Minibinder variants against Arabidopsis probable peroxygenase 7

The target was probable peroxygenase 7 from Arabidopsis thaliana: MSHQTVALASKAKSPKPKRGKLDKEKMTALEKHVSFFDRNKDGTVYPWETYQGFRALGTGRLLAAFVAIFINMGLSKKTRPGKGFSPLFPIDVKNSHLCMHGSDTDVYDDDGRFVESKFEEIFNKHARTHKDALTAEEIQKMLKTNRDPFDITGWLSDYGEWKILHTLAQDKNGLLSEKSVRAIYDGSLFHQLEKKRSSSSSRGKKQKLP

The starting minibinder: GLPAEIEVEELLAEFVDLALAVAEKSENGEYSDDDSREYLRVVTAISYNYSYLEANGDTSPESLRAIRRQIEDGIALMRRLLAQ

The two are predicted to dock like this:
């Protein structure tokens, strides 16, 4: 049995069935992140909800559509074990933790909780030009180095997620700071950005051409 | 076989990079409505067709050749849009 086969077997044996994924007031950091996009609160994120979420964050129409297509079509199957192909590409919020394994870029535990030490390790390992920030080149190098030939869908999802994170949270010099990434993974940044847009839109609505 | 699958996956990664770059460029300057529609149609079609093949475990040579050609055409579109 090859090393990769053993690794896949190890990854597949983790689930402990039980009392489900906690009640609503004890949502994991990952579930908070994904639930931001669950606009109608039905536990499922469809591509149009992903689109609406990124639009609410101030993303332009083309980028929001790209992100929605890529995230939903790349992740839907991984969140729906034992369910067939769905042409609407739903993401099951409760199963979002199933998307996270396959590379060392994951900052969540098996239950979808944020793990500070895994997060810090990413920056310690890959941030070579700036102490607490990643350049676009460093992110691409990290993703290429962490390619998993036995989880290609997972790798494409990680690739897209990090490119999207860099796009949304990079500073004016193109750097993705540790602080900004932490705020995204713990779920606080998405809510903060949406709150800011709600406040400003009620007063000085900018001219927007539909 | 496996080498053809790897080629498709590497082309898909290139396509995704270029498509994201176009989307980023659109944040700082508009594309025409026609270019925007073509962008969305191509990104949607490639993503859907690849997801469908993956979901059905379809690695037949003709399916891999078809999706490869579609991705290559998508790459060419993205390069044209970036050159504007």
């Amino acid at each position: 049995m090859s090393h990769q086969t053993v690794a896949l077997a190890s990854k597949a044996k983790s689930p402990k069935p039980k009392r489900g994924k906690l009640d609503k007031e004890k949502m994991t950091a990952l579930e908070k992140h994904v639930s931001f996009f669950d606009r109608n609160k039905d536990g499922t994120v469809y591509p149009w909800e992903t689109y609406q979420g990124f639009r609410a964050l101030g993303t332009g129409r083309l980028l929001a559509a790209f992100v929605a297509i890529f995230i939903n079509m790349g992740l839907s199957k991984k969140t729906r074990p034992g369910k067939g192909f769905s042409p609407l590409f739903p993401i099951d919020v409760k199963n979002s933790h199933l998307c996270m394994h396959g590379s060392d870029t994951d900052v969540y535990d098996d239950d979808g909780r944020f793990v500070e030490s895994k997060f810090e390790e990413i920056f310690n390992k890959h941030a070579r030009t700036h102490k607490d920030a990643l350049t676009a080149e460093e992110i691409q190098k990290m993703l290429k180095t962490n390619r998993d030939p036995f989880d290609i869908t997972g790798w494409l999802s990680d690739y897209g997620e990090w490119k999207i994170l860099h796009t949304l949270a990079q500073d004016k010099n193109g750097l993705l700071s540790e602080k900004s990434v932490r705020a995204i993974y713990d779920g606080s940044l998405f809510h903060q950005l949406e709150k800011k847009r709600s406040s400003s839109s009620s007063r000085g609505k900018k001219q927007k051409l539909p | 076989g496996l080498p053809a699958e790897i080629e498709v996956e590497e082309l898909l990664a290139e396509f995704v990079d270029l498509a994201l770059a176009v989307a980023e460029k659109s944040e700082n300057g508009e594309y025409s409505d026609d270019d925007s529609r073509e962008y969305l149609r191509v990104v949607t079609a490639i993503s859907y067709n690849y997801s469908y093949l993956e979901a059905n475990g379809d690695t037949s040579p003709e399916s891999l050749r078809a999706i490869r050609r579609q991705i290559e055409d998508g790459i060419a579109l993205m390069r044209r849009l970036l050159a504007q």

All structures and binding outcomes here were predicted by computation, and none was measured.

1. The first round made the binder mutation A23->V, which reduced predicted binding relative to the starting design, the initial reference. In helix 1, A23 had rested against target L63, and valine also reached target F66. Elsewhere, binder V16 lost target F70 and binder Y48 lost target M73, so the branched side chain may have nudged the helices out of position.

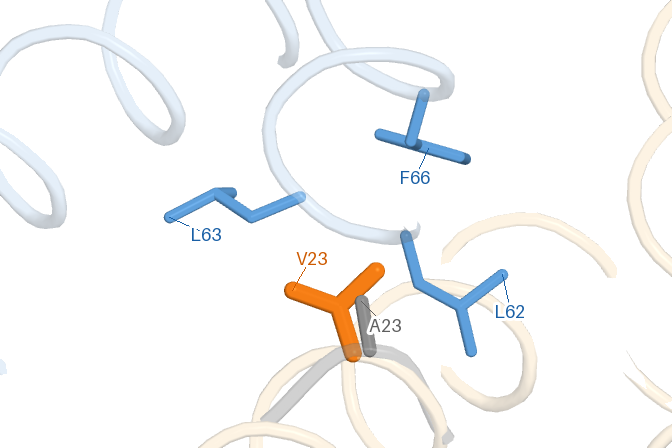
A23->V near target L62, L63 and F66, with the old side chain overlaid on the new pose in gray, the new one in orange and target residues in blue. Each close-up shows one of several predicted models, with close polar atoms joined by dashes; the text follows the consensus of the predictions, so the two can differ.

2. With L20->W/A23->W/E27->Y/E54->L, predicted binding was sharply reduced, and the binder could not be reliably placed. The original helix 1 residues had met target G60, L63, F66 and K163, while E54 in helix 2 had hydrogen-bonded to target T153. Crowding by three new aromatics on one helix face was a plausible cause, though no mutation was isolated.

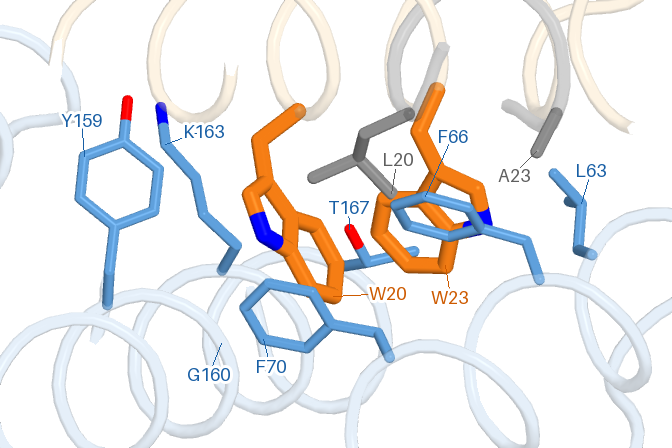
L20->W and A23->W amid target L63, F66, F70 and K163.

3. T44->V/Y48->F/A55->E/T59->N reduced predicted binding. On helix 2, V44 settled against target I69 and M73, and E55 reached target K77, while loop residue 59 stayed outside the interface. Binder positions 48, 52 and 55 all lost target F85, and uncovering that ring may have outweighed the gains.

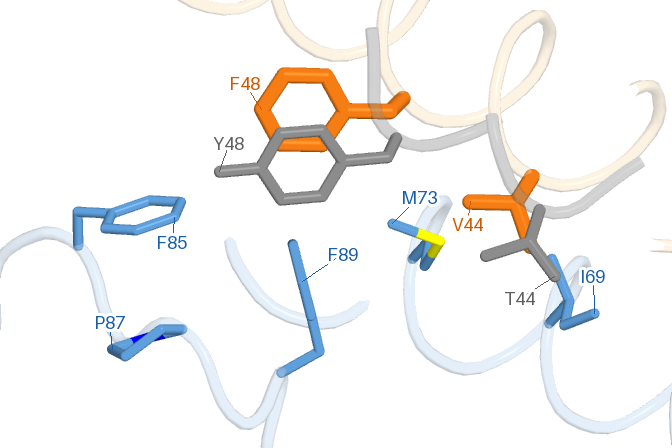
Y48->F and T44->V with target I69, M73, F85 and F89.

4. Next came A4->E/D17->E/T44->V/S51->M, and predicted binding fell. Binder M51 made wider nonpolar contact but gave up serine's hydrogen bond to the target M73 backbone. Binder E17 kept target Y159 but lost the salt bridge to target K163. Either polar loss could have contributed.

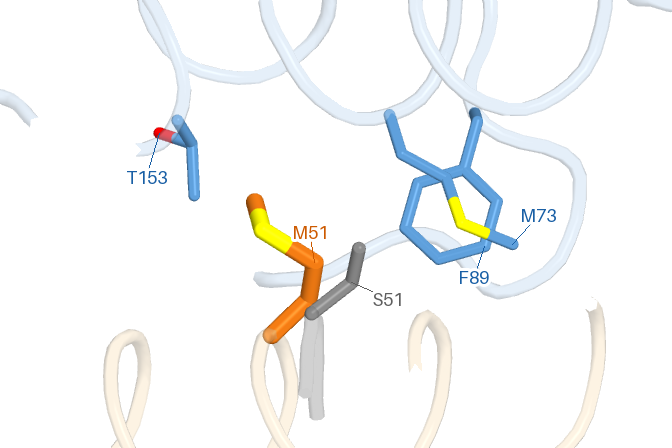
S51->M beside target M73, F89 and T153.

5. On its own, A13->E reduced predicted binding. This helix 1 position stayed against target W155 and added a salt bridge to target R147, but binder Y48 lost target M73 and F89. The new charge pair apparently did not repay the disturbed packing.

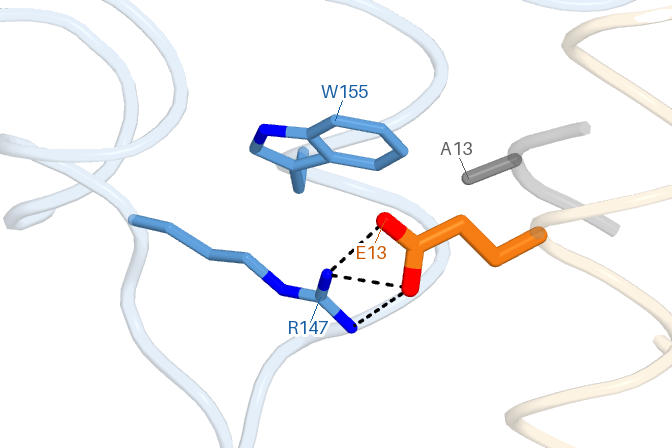
A13->E with target R147 and W155.

6. A19->M brought a large reduction in predicted binding. Both side chains met target F66 from helix 1, but with methionine, binder V16 lost target F70, binder V43 lost target I69, and binder E27 lost its hydrogen bond to the target G60 backbone. There was probably too little room for a long side chain.

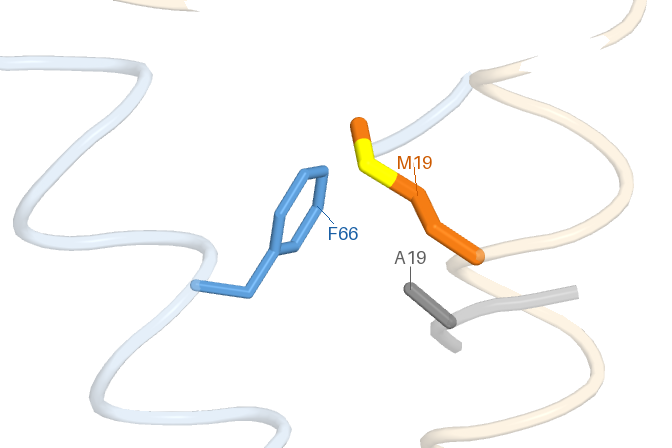
A19->M next to target F66.

7. For A13->H/V16->N/D17->W/E27->T, predicted binding was reduced. The binder shifted, with H13 meeting H3 and Q4 near the target's N-terminus. Polar N16 no longer covered target F70, W17 could not form the salt bridge to target K163, and T27 lacked the hydrogen bond to target G60. Their separate costs were unresolved.

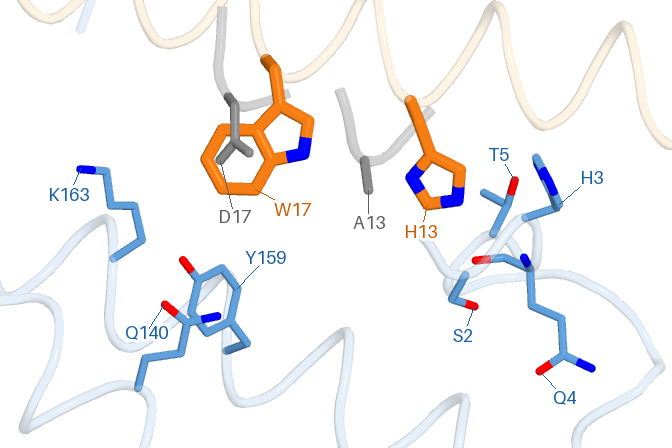
A13->H and D17->W with target H3, Q4, Y159 and K163.

8. The set A13->E/S26->A/N28->S/S51->V greatly reduced predicted binding. Binder E13 paired with target K144 and R147, but V51 had no hydroxyl for the target M73 backbone, and binder A55 came away from target F85. As in round 5, added salt bridges did not ensure a better design.

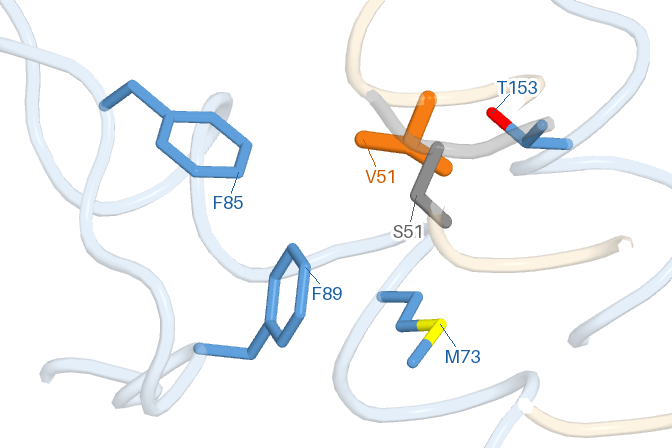
S51->V among target M73, F85, F89 and T153.

9. After E9->Y/E10->Q/L12->I/T44->L, predicted binding was essentially unchanged, and the starting design remained the reference. Binder E9 had leaned on target I152, whereas tyrosine hydrogen-bonded along the target's loop backbone from D148 to I152. Binder I12 and L44 gained contact with target I152 and I69, respectively. The contacts did not explain the lack of benefit.

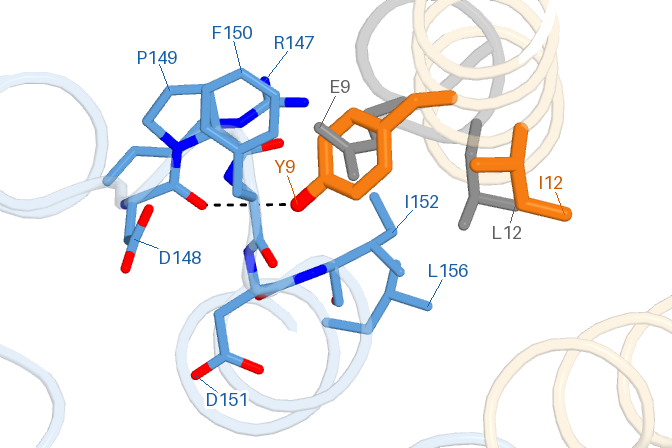
E9->Y and L12->I by the target's R147 to I152 loop and L156.

10. S36->D improved predicted binding and became the reference. Serine in helix 2 had only grazed target L62. Aspartate lay against it and formed a salt bridge with target R61, suggesting that an acid suited this positively charged edge of the site.

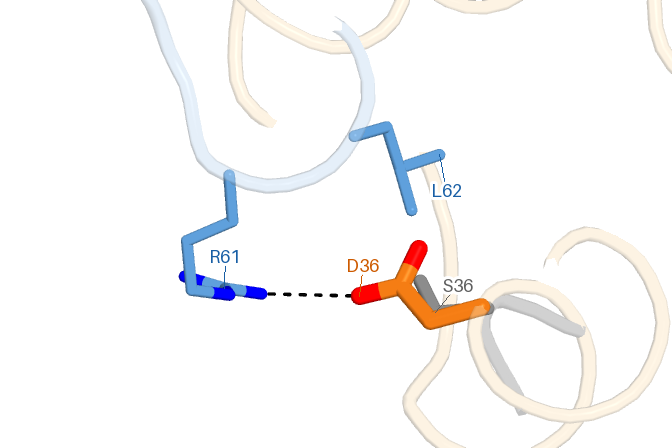
S36->D alongside target R61 and L62.

11. E24->V/Y39->A/E54->V/N56->H gave slightly improved predicted binding, and all four mutations were carried forward. On helix 2, H56 gained contact with target F85. The other three loosened or lost their contacts with target T167, L62 and T153, respectively, while binder L20 picked up target F70. Better coverage of those phenylalanines may have helped, but no single mutation could be credited.

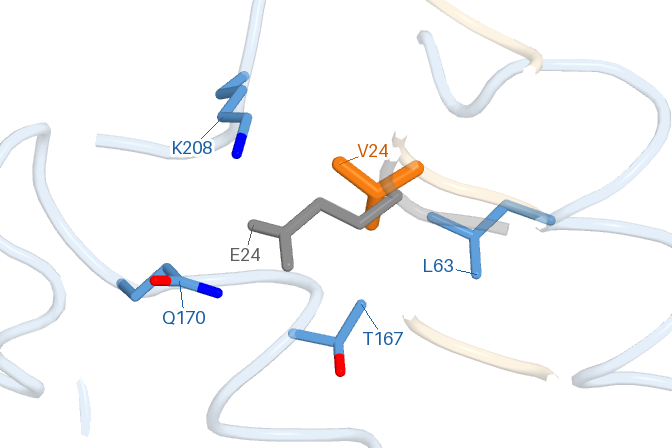
E24->V near target L63, T167, Q170 and K208.

12. I6->Q probably reduced predicted binding and was not kept. Either side chain touched target I152 from helix 1, and binder E9 gained hydrogen bonding to target T153. A polar amide may simply have been a poorer partner for the target's isoleucine.

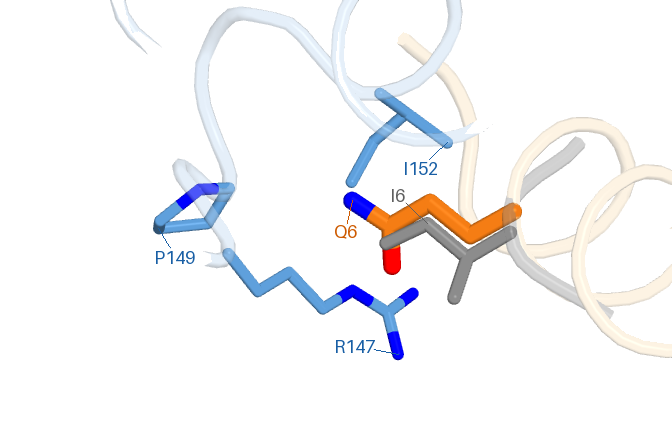
I6->Q with target R147, P149 and I152.

13. L20->F/D36->M/Y50->W/A55->L left predicted binding about the same, so the reference stood. Binder F20 kept target F70 and I164 and traded target K163 for L63, V67 and G160. Binder W50 moved from target L156 to I152, and binder A13 and D17 lost target Y159. Gains and losses may have cancelled.

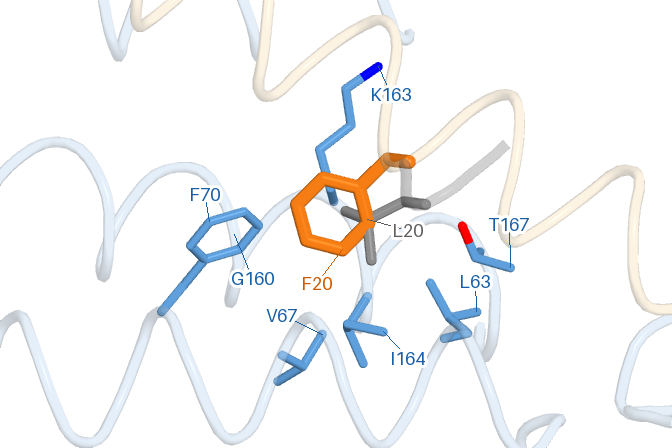
L20->F among target L63, V67, F70, G160 and I164.

14. With G1->N/D36->Q/T44->Y/H56->N, predicted binding was effectively unchanged, and nothing was carried forward. Binder Y44 lay across target I69 and M73, which threonine had hardly reached, while N56 let go of target F85. Binder D36 no longer showed its salt bridge in the reference, perhaps explaining why replacing it was tolerated here and in round 13.

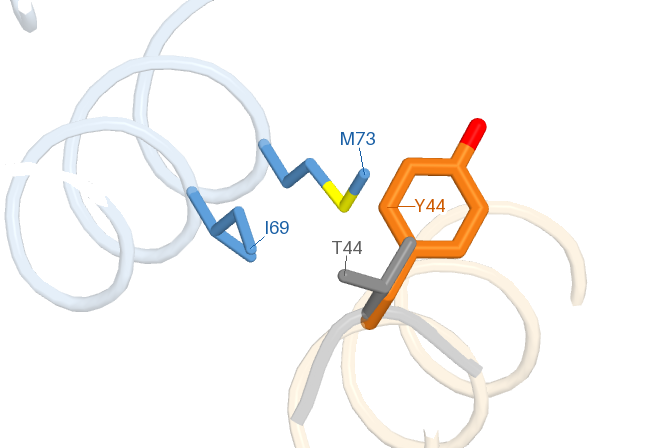
T44->Y beside target I69 and M73.

15. The single mutation V16->I improved predicted binding and was taken into the reference. This helix 1 position contacted target F70 before and after, with no change of partners elsewhere. The extra carbon presumably filled the space beside the ring more snugly.

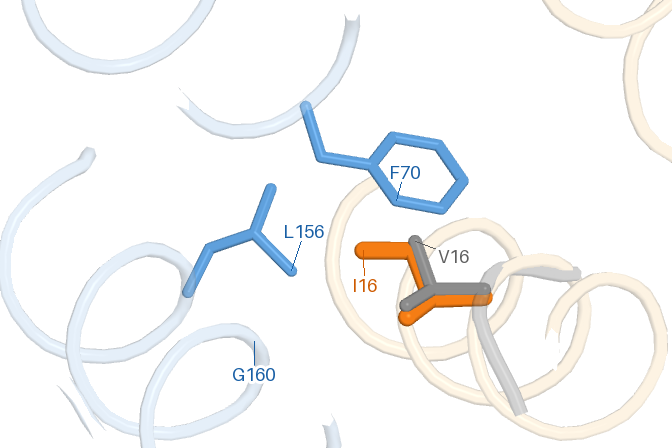
V16->I with target F70, L156 and G160.

16. Under E9->Y/A13->I/L20->A/L40->R, predicted binding dropped steeply, and no dependable model of the complex emerged. In the reference, binder E9 had paired with target R147, and binder A13 had sat against target W155 and Y159. Trimming binder L20 away from target F70 and I164, or putting a charge where binder L40 met target F66, could also have undermined the interface.

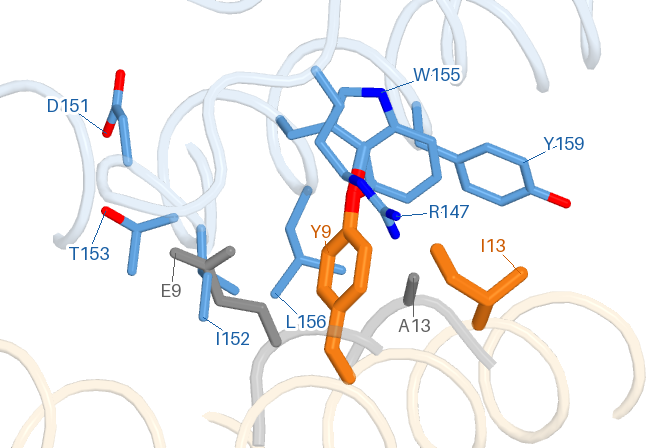
E9->Y and A13->I near target R147, I152, W155 and Y159.

17. A23->G made no appreciable difference to predicted binding and was not retained. Alanine had nestled against target L62, L63 and F66, which glycine only brushed. Together with round 1, this suggested that the position tolerated losing bulk better than gaining it.

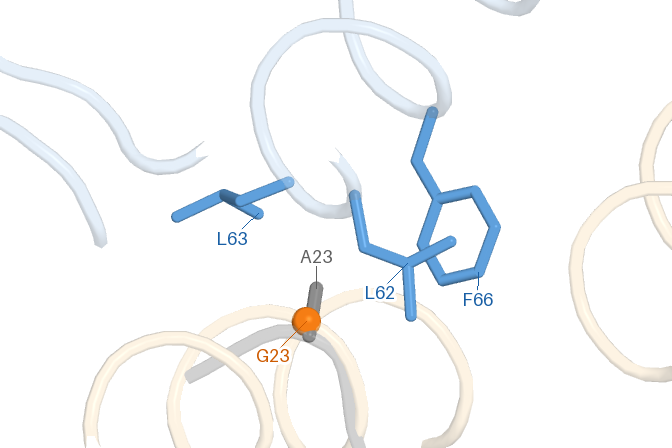
A23->G facing target L62, L63 and F66.

The best design overall came from round 15, with predicted binding greatly improved over the start. It carried V16->I/E24->V/S36->D/Y39->A/E54->V/N56->H.

Its sequence: GLPAEIEVEELLAEFIDLALAVAVKSENGEYSDDDDREALRVVTAISYNYSYLVAHGDTSPESLRAIRRQIEDGIALMRRLLAQ

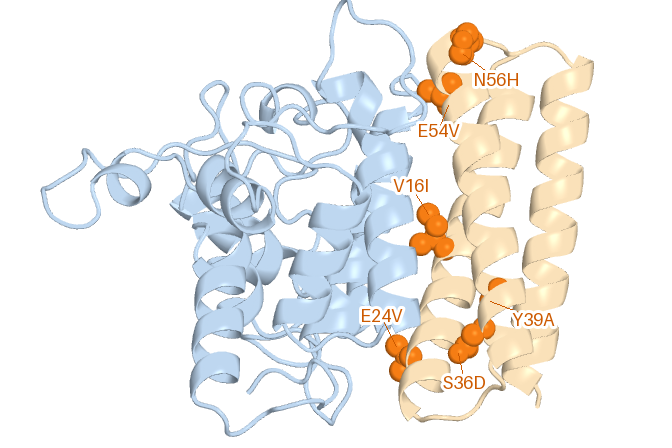
The final complex, with the target in pale blue, the binder in pale orange and side chains that differ from the start as orange spheres.

For this target, the predictions favored two binder helices fitted closely over a hydrophobic surface. On helix 1, that meant isoleucine rather than valine at 16 against target F70, and a sizeable nonpolar residue at 20 against target F70 and I164. Leucine served there, and phenylalanine was tolerated in one combination. Small residues suited binder positions 13, 19 and 23, facing target W155, F66 and L63. On helix 2, the best model placed L40 and V43 against target F66, with Y48, Y52, A55 and H56 gathered around target F85.

The favored polar links were binder D17 to target K163, binder E27 to the target G60 backbone, and binder S51 to the target M73 backbone, although these residues were only ever mutated alongside others. Aspartate at binder position 36, near target R61, improved predicted binding by itself, even though its salt bridge did not persist.

The predictions argued against added bulk at binder positions 19 and 23, glutamate at 13 and, less certainly, glutamine at 6. They also disfavored new salt bridges or larger side chains that came at the expense of packing on the target's aromatic rings.